# Binding a loop and a strand edge on a CdiA nuclease domain

A binder at this site must cover an exposed aromatic ring, satisfy the backbone hydrogen bonds of a strand edge, and accommodate the acidic and basic side chains around them. The target is a tRNA nuclease CdiA C-terminal domain-containing protein from Cyanophyceae, and the binder is a 64-residue minibinder. Every structure and every effect on binding described here is computed, not measured.

Target sequence: MVNNGTNQTPKQNSANCGSIDESERAFGATERAIAEFLEREGKNVKALAEKTDGGRNPDAEVDGKPTEFKSLDFGATSATVKNQINNSIRRGGQARDIIIDARTSGLIESEAERGLERAKNITRGKIDRVRIIGDRYDITFTDFQ

Starting binder: QIERAAAGGSRDRVFTGDPPELRRRLRRARRALANPKNPHSPEQRRRIERNMRRAEAQLRANAQ

Predicted complex (target, then binder):
């Protein structure tokens, strides 16, 4: 509940309150949709500033863990899922967690699962976890090679 | 091993991106659906088309 109107009024006062920290950079609209979803789950999400040398920063930290955010376009398929995971490896190499927002893409759960299975052996030990948040499904895969 | 979180998922989504970007994504989607080399099942096609119609309605509502 709101307290006595001080500058220190808590932003959160329940166990599942998260946060979004954009002090280093602002999230783009699709990234913010993911960050807000995670915040509602009680996670602390921080947007990471971009690097411009040959290396890449992850898009965010989620509870301190470097995480890449991906958002699927209309018409995404299992191949799209695999390609996004592969692209994250080629470009970033630093995040071992990927969150894919498929909620508006039309991607059905069986195709999301197929995409994760197709990506199982191409990650070369660089990815620990991929979560796909879809329309009425939310799946996580950890058996990458 | 695929782990599934509690059912419920998202029910309503505001389509992100500024209007020019959303229009470009819709054009790409129409081309992808028309491409015989990239088939979608009837169920997938219906879901994609429904979401595209919702995005088009959002663009109309935001435009004036």
């Amino acid at each position: 509940m709101v307290n006595n109107g001080t500058n220190q009024t808590p932003k959160q006062n329940s166990a599942n309150c998260g946060s979004i920290d954009e002090s280093e950079r602002a999230f783009g609209a699709t990234e913010r949709a993911i960050a807000e979803f995670l915040e509602r789950e009680g996670k602390n999400v921080k947007a990471l500033a971009e690097k411009t040398d040959g290396g890449r920063n992850p898009d965010a930290e989620v509870d301190g863990k470097p995480t890449e955010f991906k958002s699927l376009d209309f018409g995404a398929t299992s191949a799209t899922v695999k390609n996004q995971i592969n692209n994250s490896i080629r470009r970033g190499g630093q995040a071992r967690d990927i969150i894919i927002d498929a909620r508006t893409s039309g991607l059905i759960e069986s195709e999301a699962e197929r995409g994760l299975e197709r990506a199982k052996n191409i990650t070369r030990g660089k990815i620990d976890r991929v979560r796909i948040i879809g329309d009425r499904y939310d799946i996580t895969f950890t058996d990458f090679q | 091993q695929i782990e599934r979180a509690a059912a419920g998922g998202s029910r309503d989504r505001v389509f992100t991106g500024d209007p020019p970007e959303l229009r470009r994504r819709l054009r790409r989607a129409r081309r992808a659906l028309a491409n015989p080399k990239n088939p979608h099942s009837p169920e997938q096609r219906r879901r994609i088309e429904r979401n595209m119609r919702r995005a088009e309605a959002q663009l109309r509502a935001n435009a004036q």

At the outset, the binder's first strand pairs with the target's strand at Asp138 and Thr140, while a loop and two helices surround target Phe74. Each trial mutates the incumbent, the best design so far, and is compared with it.

## Around target Phe74

Trial 1 combines Ser10→Met with Ala55→Ser. The predicted outcome is a large loss of affinity. Binder Ser10 is a loop residue with no stable contact, whereas Ala55, in the second helix, rests against target Phe74. The variant cannot be placed reliably. A hydroxyl beside the ring or extra bulk in the loop could be responsible.

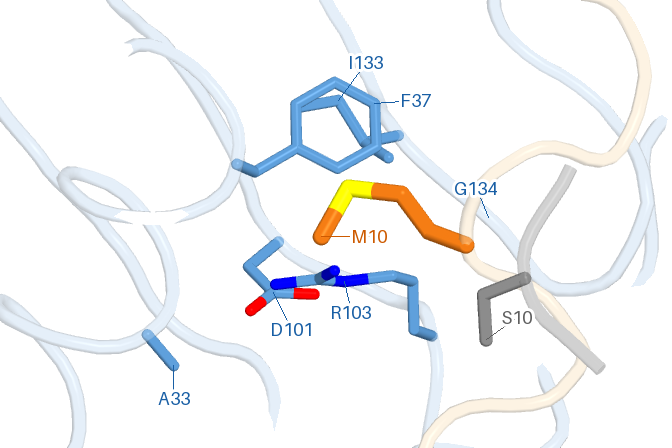
Ser10→Met overlaid on the earlier pose near target Phe37, Arg103 and Ile133, with the old side chain gray, the new one orange and target residues blue. Only one of the repeated predictions is pictured each time, with dashes for its possible hydrogen bonds; only those that persist from model to model count as bonds in the text.

Trial 2 makes Phe15→Gln alone, which is predicted to leave a far poorer binder than the incumbent. From its loop, binder Phe15 lies against target Phe74 and Thr104; with glutamine, no dependable complex emerges. A flexible, polar amide probably cannot replace the ring's broad nonpolar face.

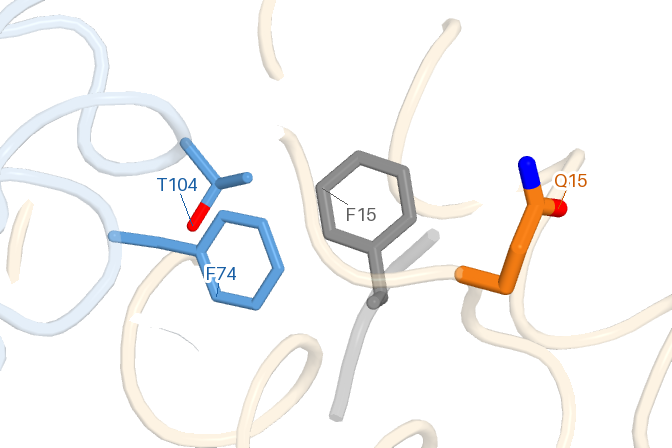
Phe15→Gln overlaid on the earlier pose, with target Phe74 and Thr104.

Trial 3 tests Arg4→His with Ala55→Phe, and the variant is probably much the weaker binder. Arg4, in the binder's strand, forms salt bridges with target Glu109 and Glu113, which a shorter, mostly neutral histidine would struggle to keep. Phenylalanine may also crowd target Phe74 where alanine fits. The binding mode becomes uncertain, so neither explanation can be singled out.

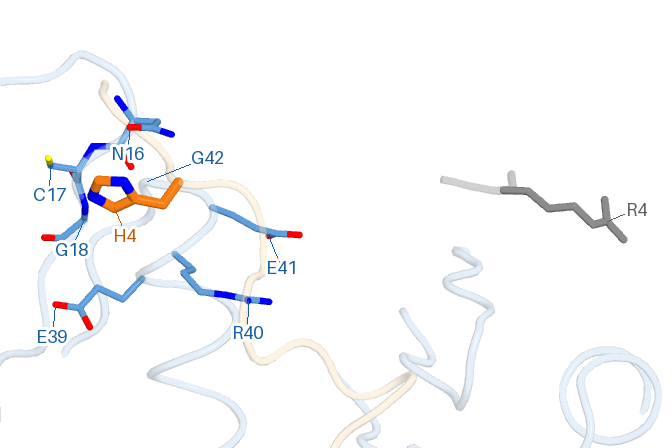
Arg4→His overlaid on the earlier pose, with target residues including Glu39, Arg40 and Glu41.

## The strand edge and the charged rim

In trial 4, Ser10→Ala is predicted to be binding-neutral. The alanine only grazes target Arg136. Elsewhere, binder Ala7 meets target Tyr137 and binder Arg13 pairs with target Asp135, without a net benefit. The serine hydroxyl seems dispensable in this design, and the incumbent stays.

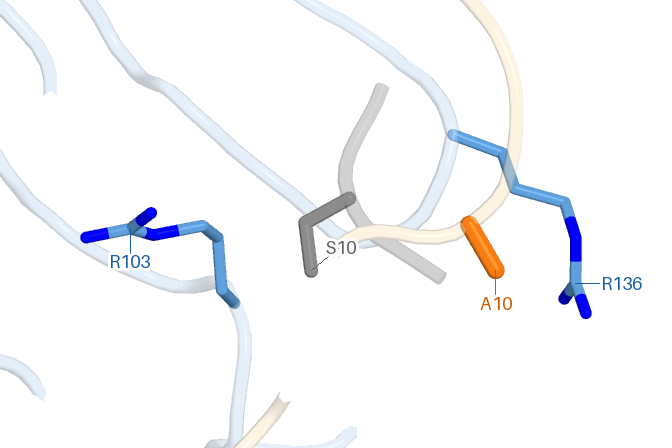
Ser10→Ala, with target Arg103 and Arg136.

Trial 5 pairs Glu3→Arg with Ala5→Asp. The predicted outcome is essentially no change in affinity, so neither is kept. Both binder positions retain their backbone hydrogen bonds, to target Thr140 and Asp138 respectively, although the new aspartate sits near the like charge of Asp138. Strand pairing uses main-chain atoms, which may explain this tolerance.

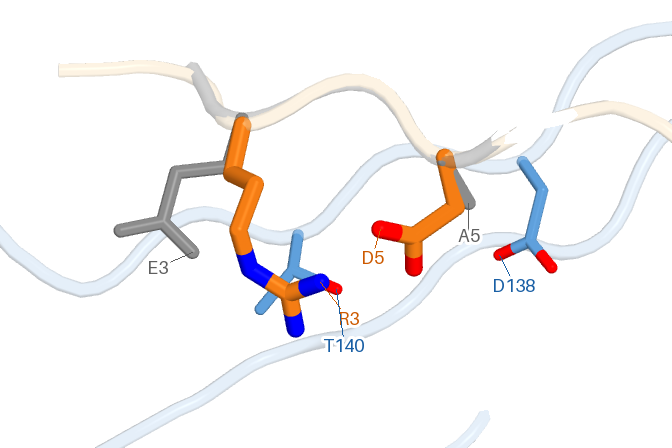
Glu3→Arg and Ala5→Asp, with target Asp138 and Thr140.

Trial 6, Ser10→Arg with Arg47→Tyr, is predicted to leave a much poorer binder. Arg47, in the binder's second helix, covers target Gly106 and Ile108 despite the nearby positive charge of target Arg136. Tyrosine removes that repulsion, yet the variant finds no convincing pose. The rigid ring may fit badly, or position 10 may lack room for a long side chain, a possibility also raised by methionine.

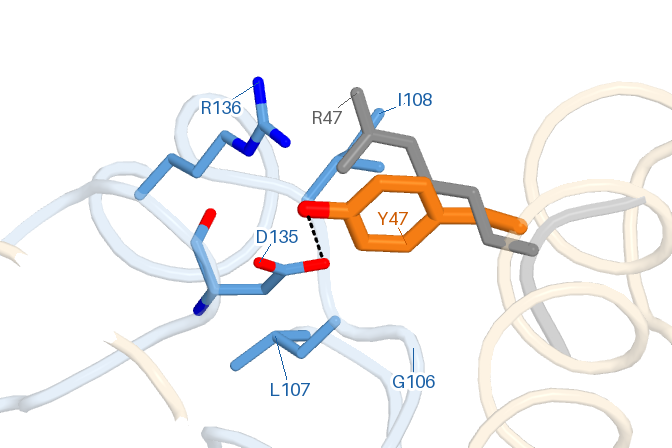
Arg47→Tyr, with target Gly106, Leu107, Ile108, Asp135 and Arg136.

Trial 7 introduces Glu3→Lys and Arg28→Tyr, probably giving a weaker binder than the incumbent. Binder Glu3 pairs through its backbone with target Thr140, and Arg28, in the first helix, forms a salt bridge with target Asp73. The variant's placement is unreliable. Since position 3 accepts arginine in trial 5, losing the salt bridge is the likelier cause, though it is not tested alone.

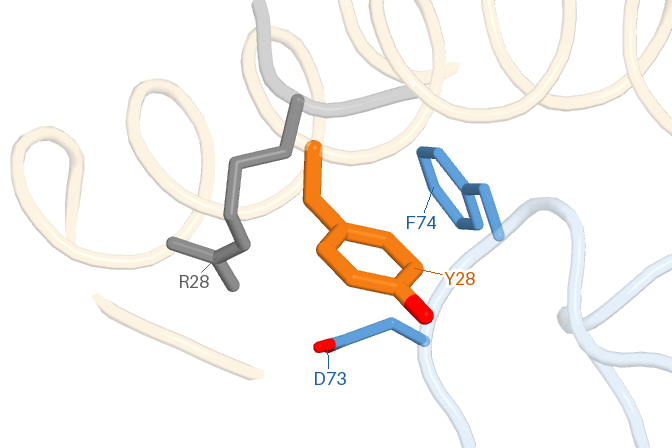
Arg28→Tyr, with target Asp73 and Phe74.

## The strand, its loop and the helical face

In trial 8, Ala5→Arg with Ile48→Val is predicted to help binding greatly. Binder Arg5 keeps the backbone bond to target Asp138 and lies against both that residue and the like-charged target Arg131. In the second helix, Val48 retains isoleucine's contacts with target Gly75 and Gly106 and adds Phe74.

Binder Ala7 also reaches target Tyr137, and Gln44 bonds to the backbone of target Ala76, while binder Leu26 leaves Phe74. The smaller valine may let the helix settle closer, and arginine may complement the acidic Asp138, but the credit cannot be divided. Both enter the new incumbent.

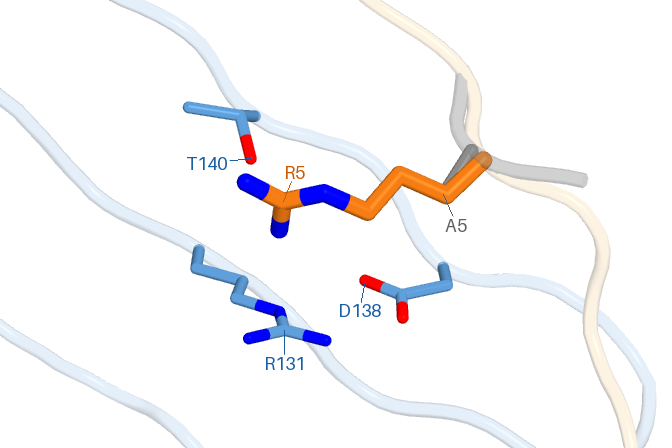
Ala5→Arg, with target Arg131, Asp138 and Thr140.

Trial 9 combines Arg5→Lys with Met52→Tyr. The predicted outcome is a large loss of affinity. Lysine preserves the charge of binder Arg5 but lacks its flat guanidinium group. Met52, in the second helix, touches target Phe74, and a stiffer, wider tyrosine may not fit there. With no trustworthy model of the complex, both remain possible causes.

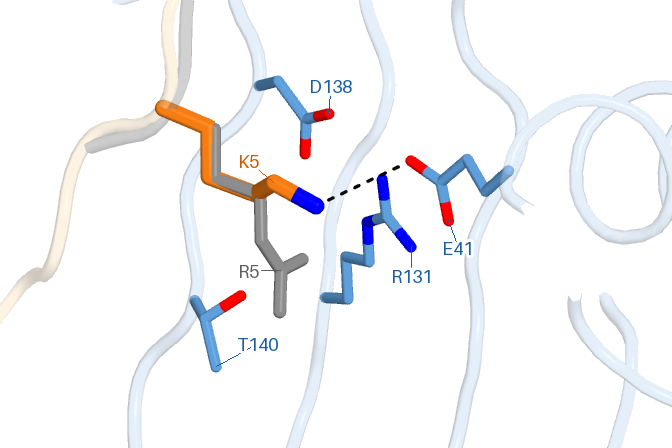
Arg5→Lys, with target Glu41, Arg131, Asp138 and Thr140.

Trial 10, Gly8→Pro, is predicted to leave a better binder than the incumbent. Neither residue makes a lasting target contact from this loop position. The new contacts belong to binder Gln44, which bonds to the backbone of target Gly106 and Ile108 and lies against Leu107. Proline restricts backbone motion, so it may help by organizing the loop. It is carried forward.

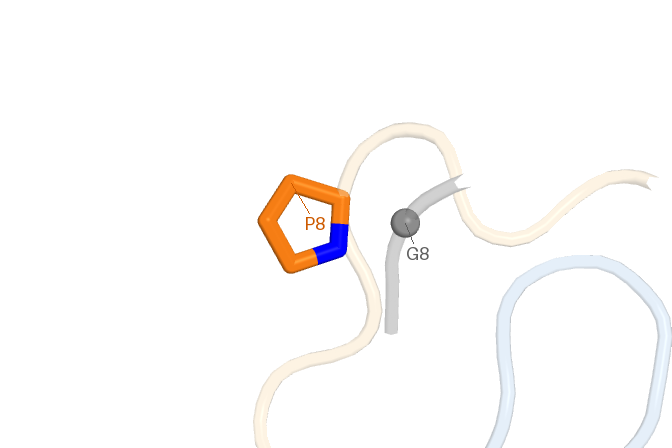
Gly8→Pro, with no target residue close enough to be drawn.

Trial 11 tests Phe15→Arg with Arg25→Gln, and the variant is probably far weaker. The binder gives up the ring that meets target Phe74 and Thr104, along with a first-helix arginine that touches Phe74 and forms a salt bridge with target Asp73. No reliable pose results. This agrees with trial 2 in suggesting that polar residues suit position 15 poorly, although the lost charge at position 25 may contribute.

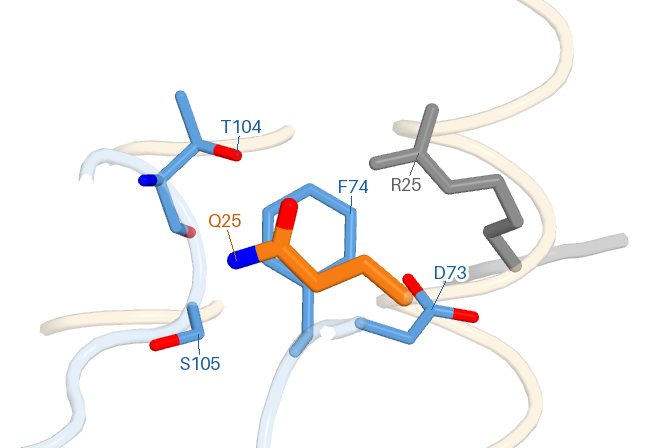
Arg25→Gln overlaid on the earlier pose, with target Asp73, Phe74, Thr104 and Ser105.

In trial 12, Arg5→Asn with Asn38→Leu is predicted to hinder binding severely. Binder Asn5 keeps the strand pairing and adds hydrogen bonds to target Asp138 and Thr140. In the loop between the helices, leucine loses Asn38's faint contact with target Thr77. Binder His40 also leaves Thr77, Ala7 leaves target Tyr137, and Gln44 loses its bond to target Gly106, although Pro8 reaches target Phe37. The added hydrogen bonds apparently do not repay these scattered losses.

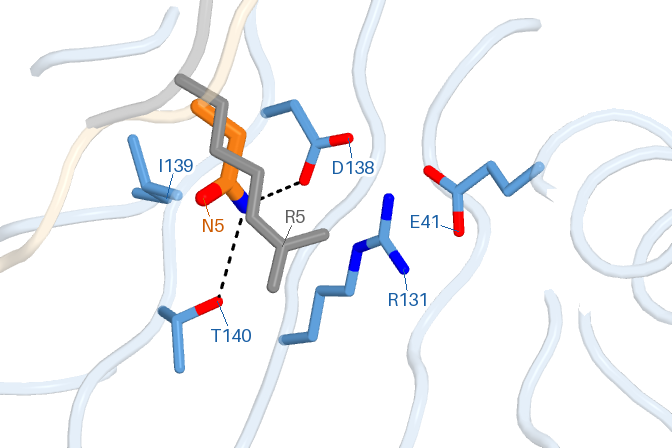
Arg5→Asn, with target Glu41, Arg131, Asp138, Ile139 and Thr140.

Trial 13 pairs Ala7→Gly with Asn51→Gln. The predicted outcome is a gain of affinity. Binder Ala7 rests on target Arg136 and Tyr137, which glycine only brushes, but the neighboring Pro8 now lies against target Phe37, Arg103 and Ile133. In the second helix, Gln51 stays on target Phe74 and trades asparagine's hydrogen bond to the backbone of target Thr104 for packing against that residue. Glycine may let the loop seat its proline, and glutamine may fill space better. The pair joins the incumbent, with the individual contributions unresolved.

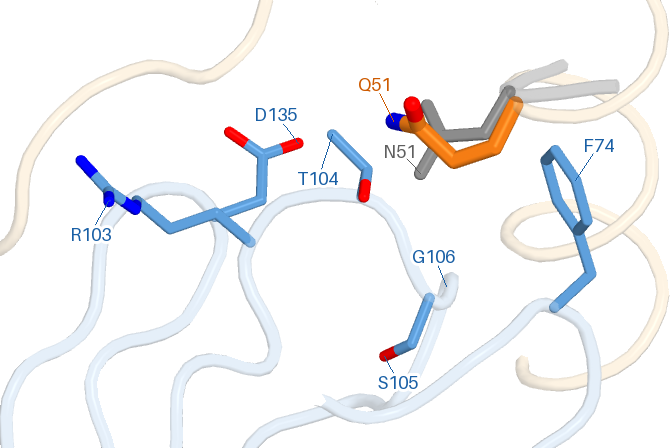
Asn51→Gln, with target Phe74, Thr104 and nearby residues.

## The strand's tip and the periphery

Trial 14, Ile2→Val, is predicted to leave a poorer binder. Ile2, at the start of the binder's strand, contacts target Glu113, Ile139 and Phe141. Valine keeps the two hydrophobic partners but no longer reaches Glu113. The same shortening that accompanies a gain at position 48 here probably leaves the site underfilled.

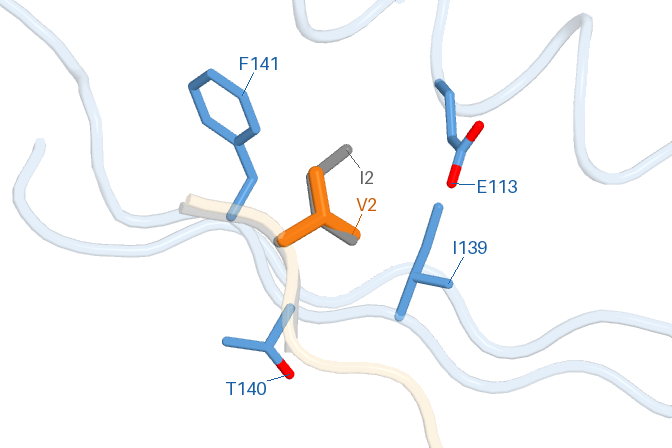
Ile2→Val, with target Glu113, Ile139, Thr140 and Phe141.

Trial 15 introduces Ala32→Gln and Glu49→Leu, probably giving a much weaker binder. Neither original helix residue has a persistent target contact, nor does Leu49. Binder Gln32 reaches target Gly75 and Gly106 and bonds to the backbone of target Ala76, Ser105 and Gly106. Meanwhile, binder Ser10 loses its hydrogen bond to target Asp135, and binder Arg11 replaces Arg13 beside target Arg103. The new contacts may come at the cost of the fit elsewhere.

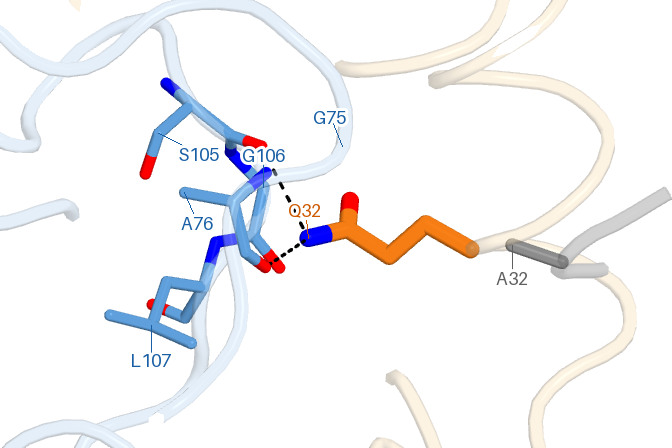
Ala32→Gln, with the old binder overlaid on the new pose beside target Gly75, Ala76, Ser105, Gly106 and Leu107.

In trial 16, Arg24→Gln with Ala61→Arg is predicted to hinder binding greatly. These helix positions have no regular contact with the target before or after, yet the binder shifts. Its Ala32 meets target Phe74, Ser10 loses the bond to target Asp135, and Arg11 again replaces Arg13 at target Arg103. Contacts at the mutated positions do not explain the result; an effect on the binder's own fold is possible.

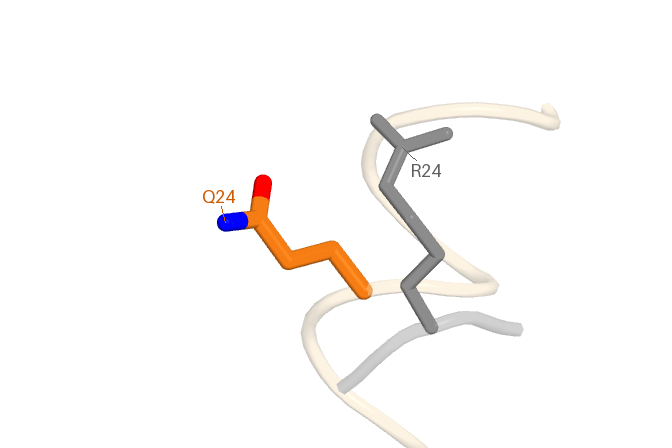
Arg24→Gln, with the old binder overlaid on the new pose and no target residue close enough to be drawn.

Trial 17 combines Thr16→Pro with Lys37→Asp, both in binder loops. The predicted outcome is a loss of affinity. Pro16 keeps threonine's contact with target Ala29 and adds Thr30, while position 37 stays clear of the target. Binder Gln51 gains a hydrogen bond to target Asp135. These contacts do not account for the loss, which might reflect loop strain or the charge reversal.

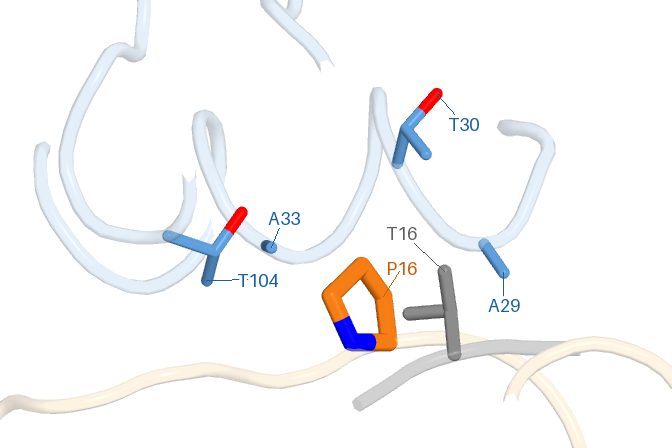
Thr16→Pro, with target Ala29, Thr30, Ala33 and Thr104.

## What the target asks of a binder

The best design is the incumbent from trial 13, carrying Ala5→Arg, Ala7→Gly, Gly8→Pro, Ile48→Val and Asn51→Gln. It is predicted to bind far better than the starting design, with a confidently modelled interface.

Final binder: QIERRAGPGSRDRVFTGDPPELRRRLRRARRALANPKNPHSPEQRRRVERQMRRAEAQLRANAQ

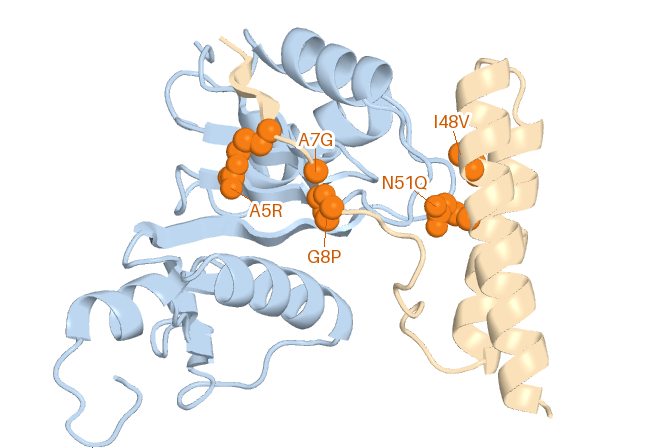
The final complex, with the target pale blue, the binder pale orange and the side chains that differ from the start as orange spheres.

The predictions favor a close, largely nonpolar enclosure for target Phe74, formed by binder Phe15, Leu22, Leu26, Ala29, Val48, Gln51, Met52 and Ala55. The aromatic ring at position 15 has the most direct support. At the rim, binder Arg25 and Arg28 supply positive charge for target Asp73, and Gln44 offers an amide to the backbone of target Gly106 and Ile108.

Along the strand, they favor backbone pairing at binder positions 3 and 5, isoleucine over valine at position 2, and arginine at position 4 for target Glu109 and Glu113. Arg5 forms a salt bridge with target Glu41 in the final model. The following loop does best with Gly7 and Pro8, the proline lying against target Phe37, Arg103 and Ile133.

The predictions argue against polar replacements for binder Phe15 and, less firmly because the mutations come in pairs, against bulk at positions 10, 52 and 55 or removal of the salt-bridging arginines. They also caution against assuming that an extra hydrogen bond is a gain, or that a position away from the interface is free to change.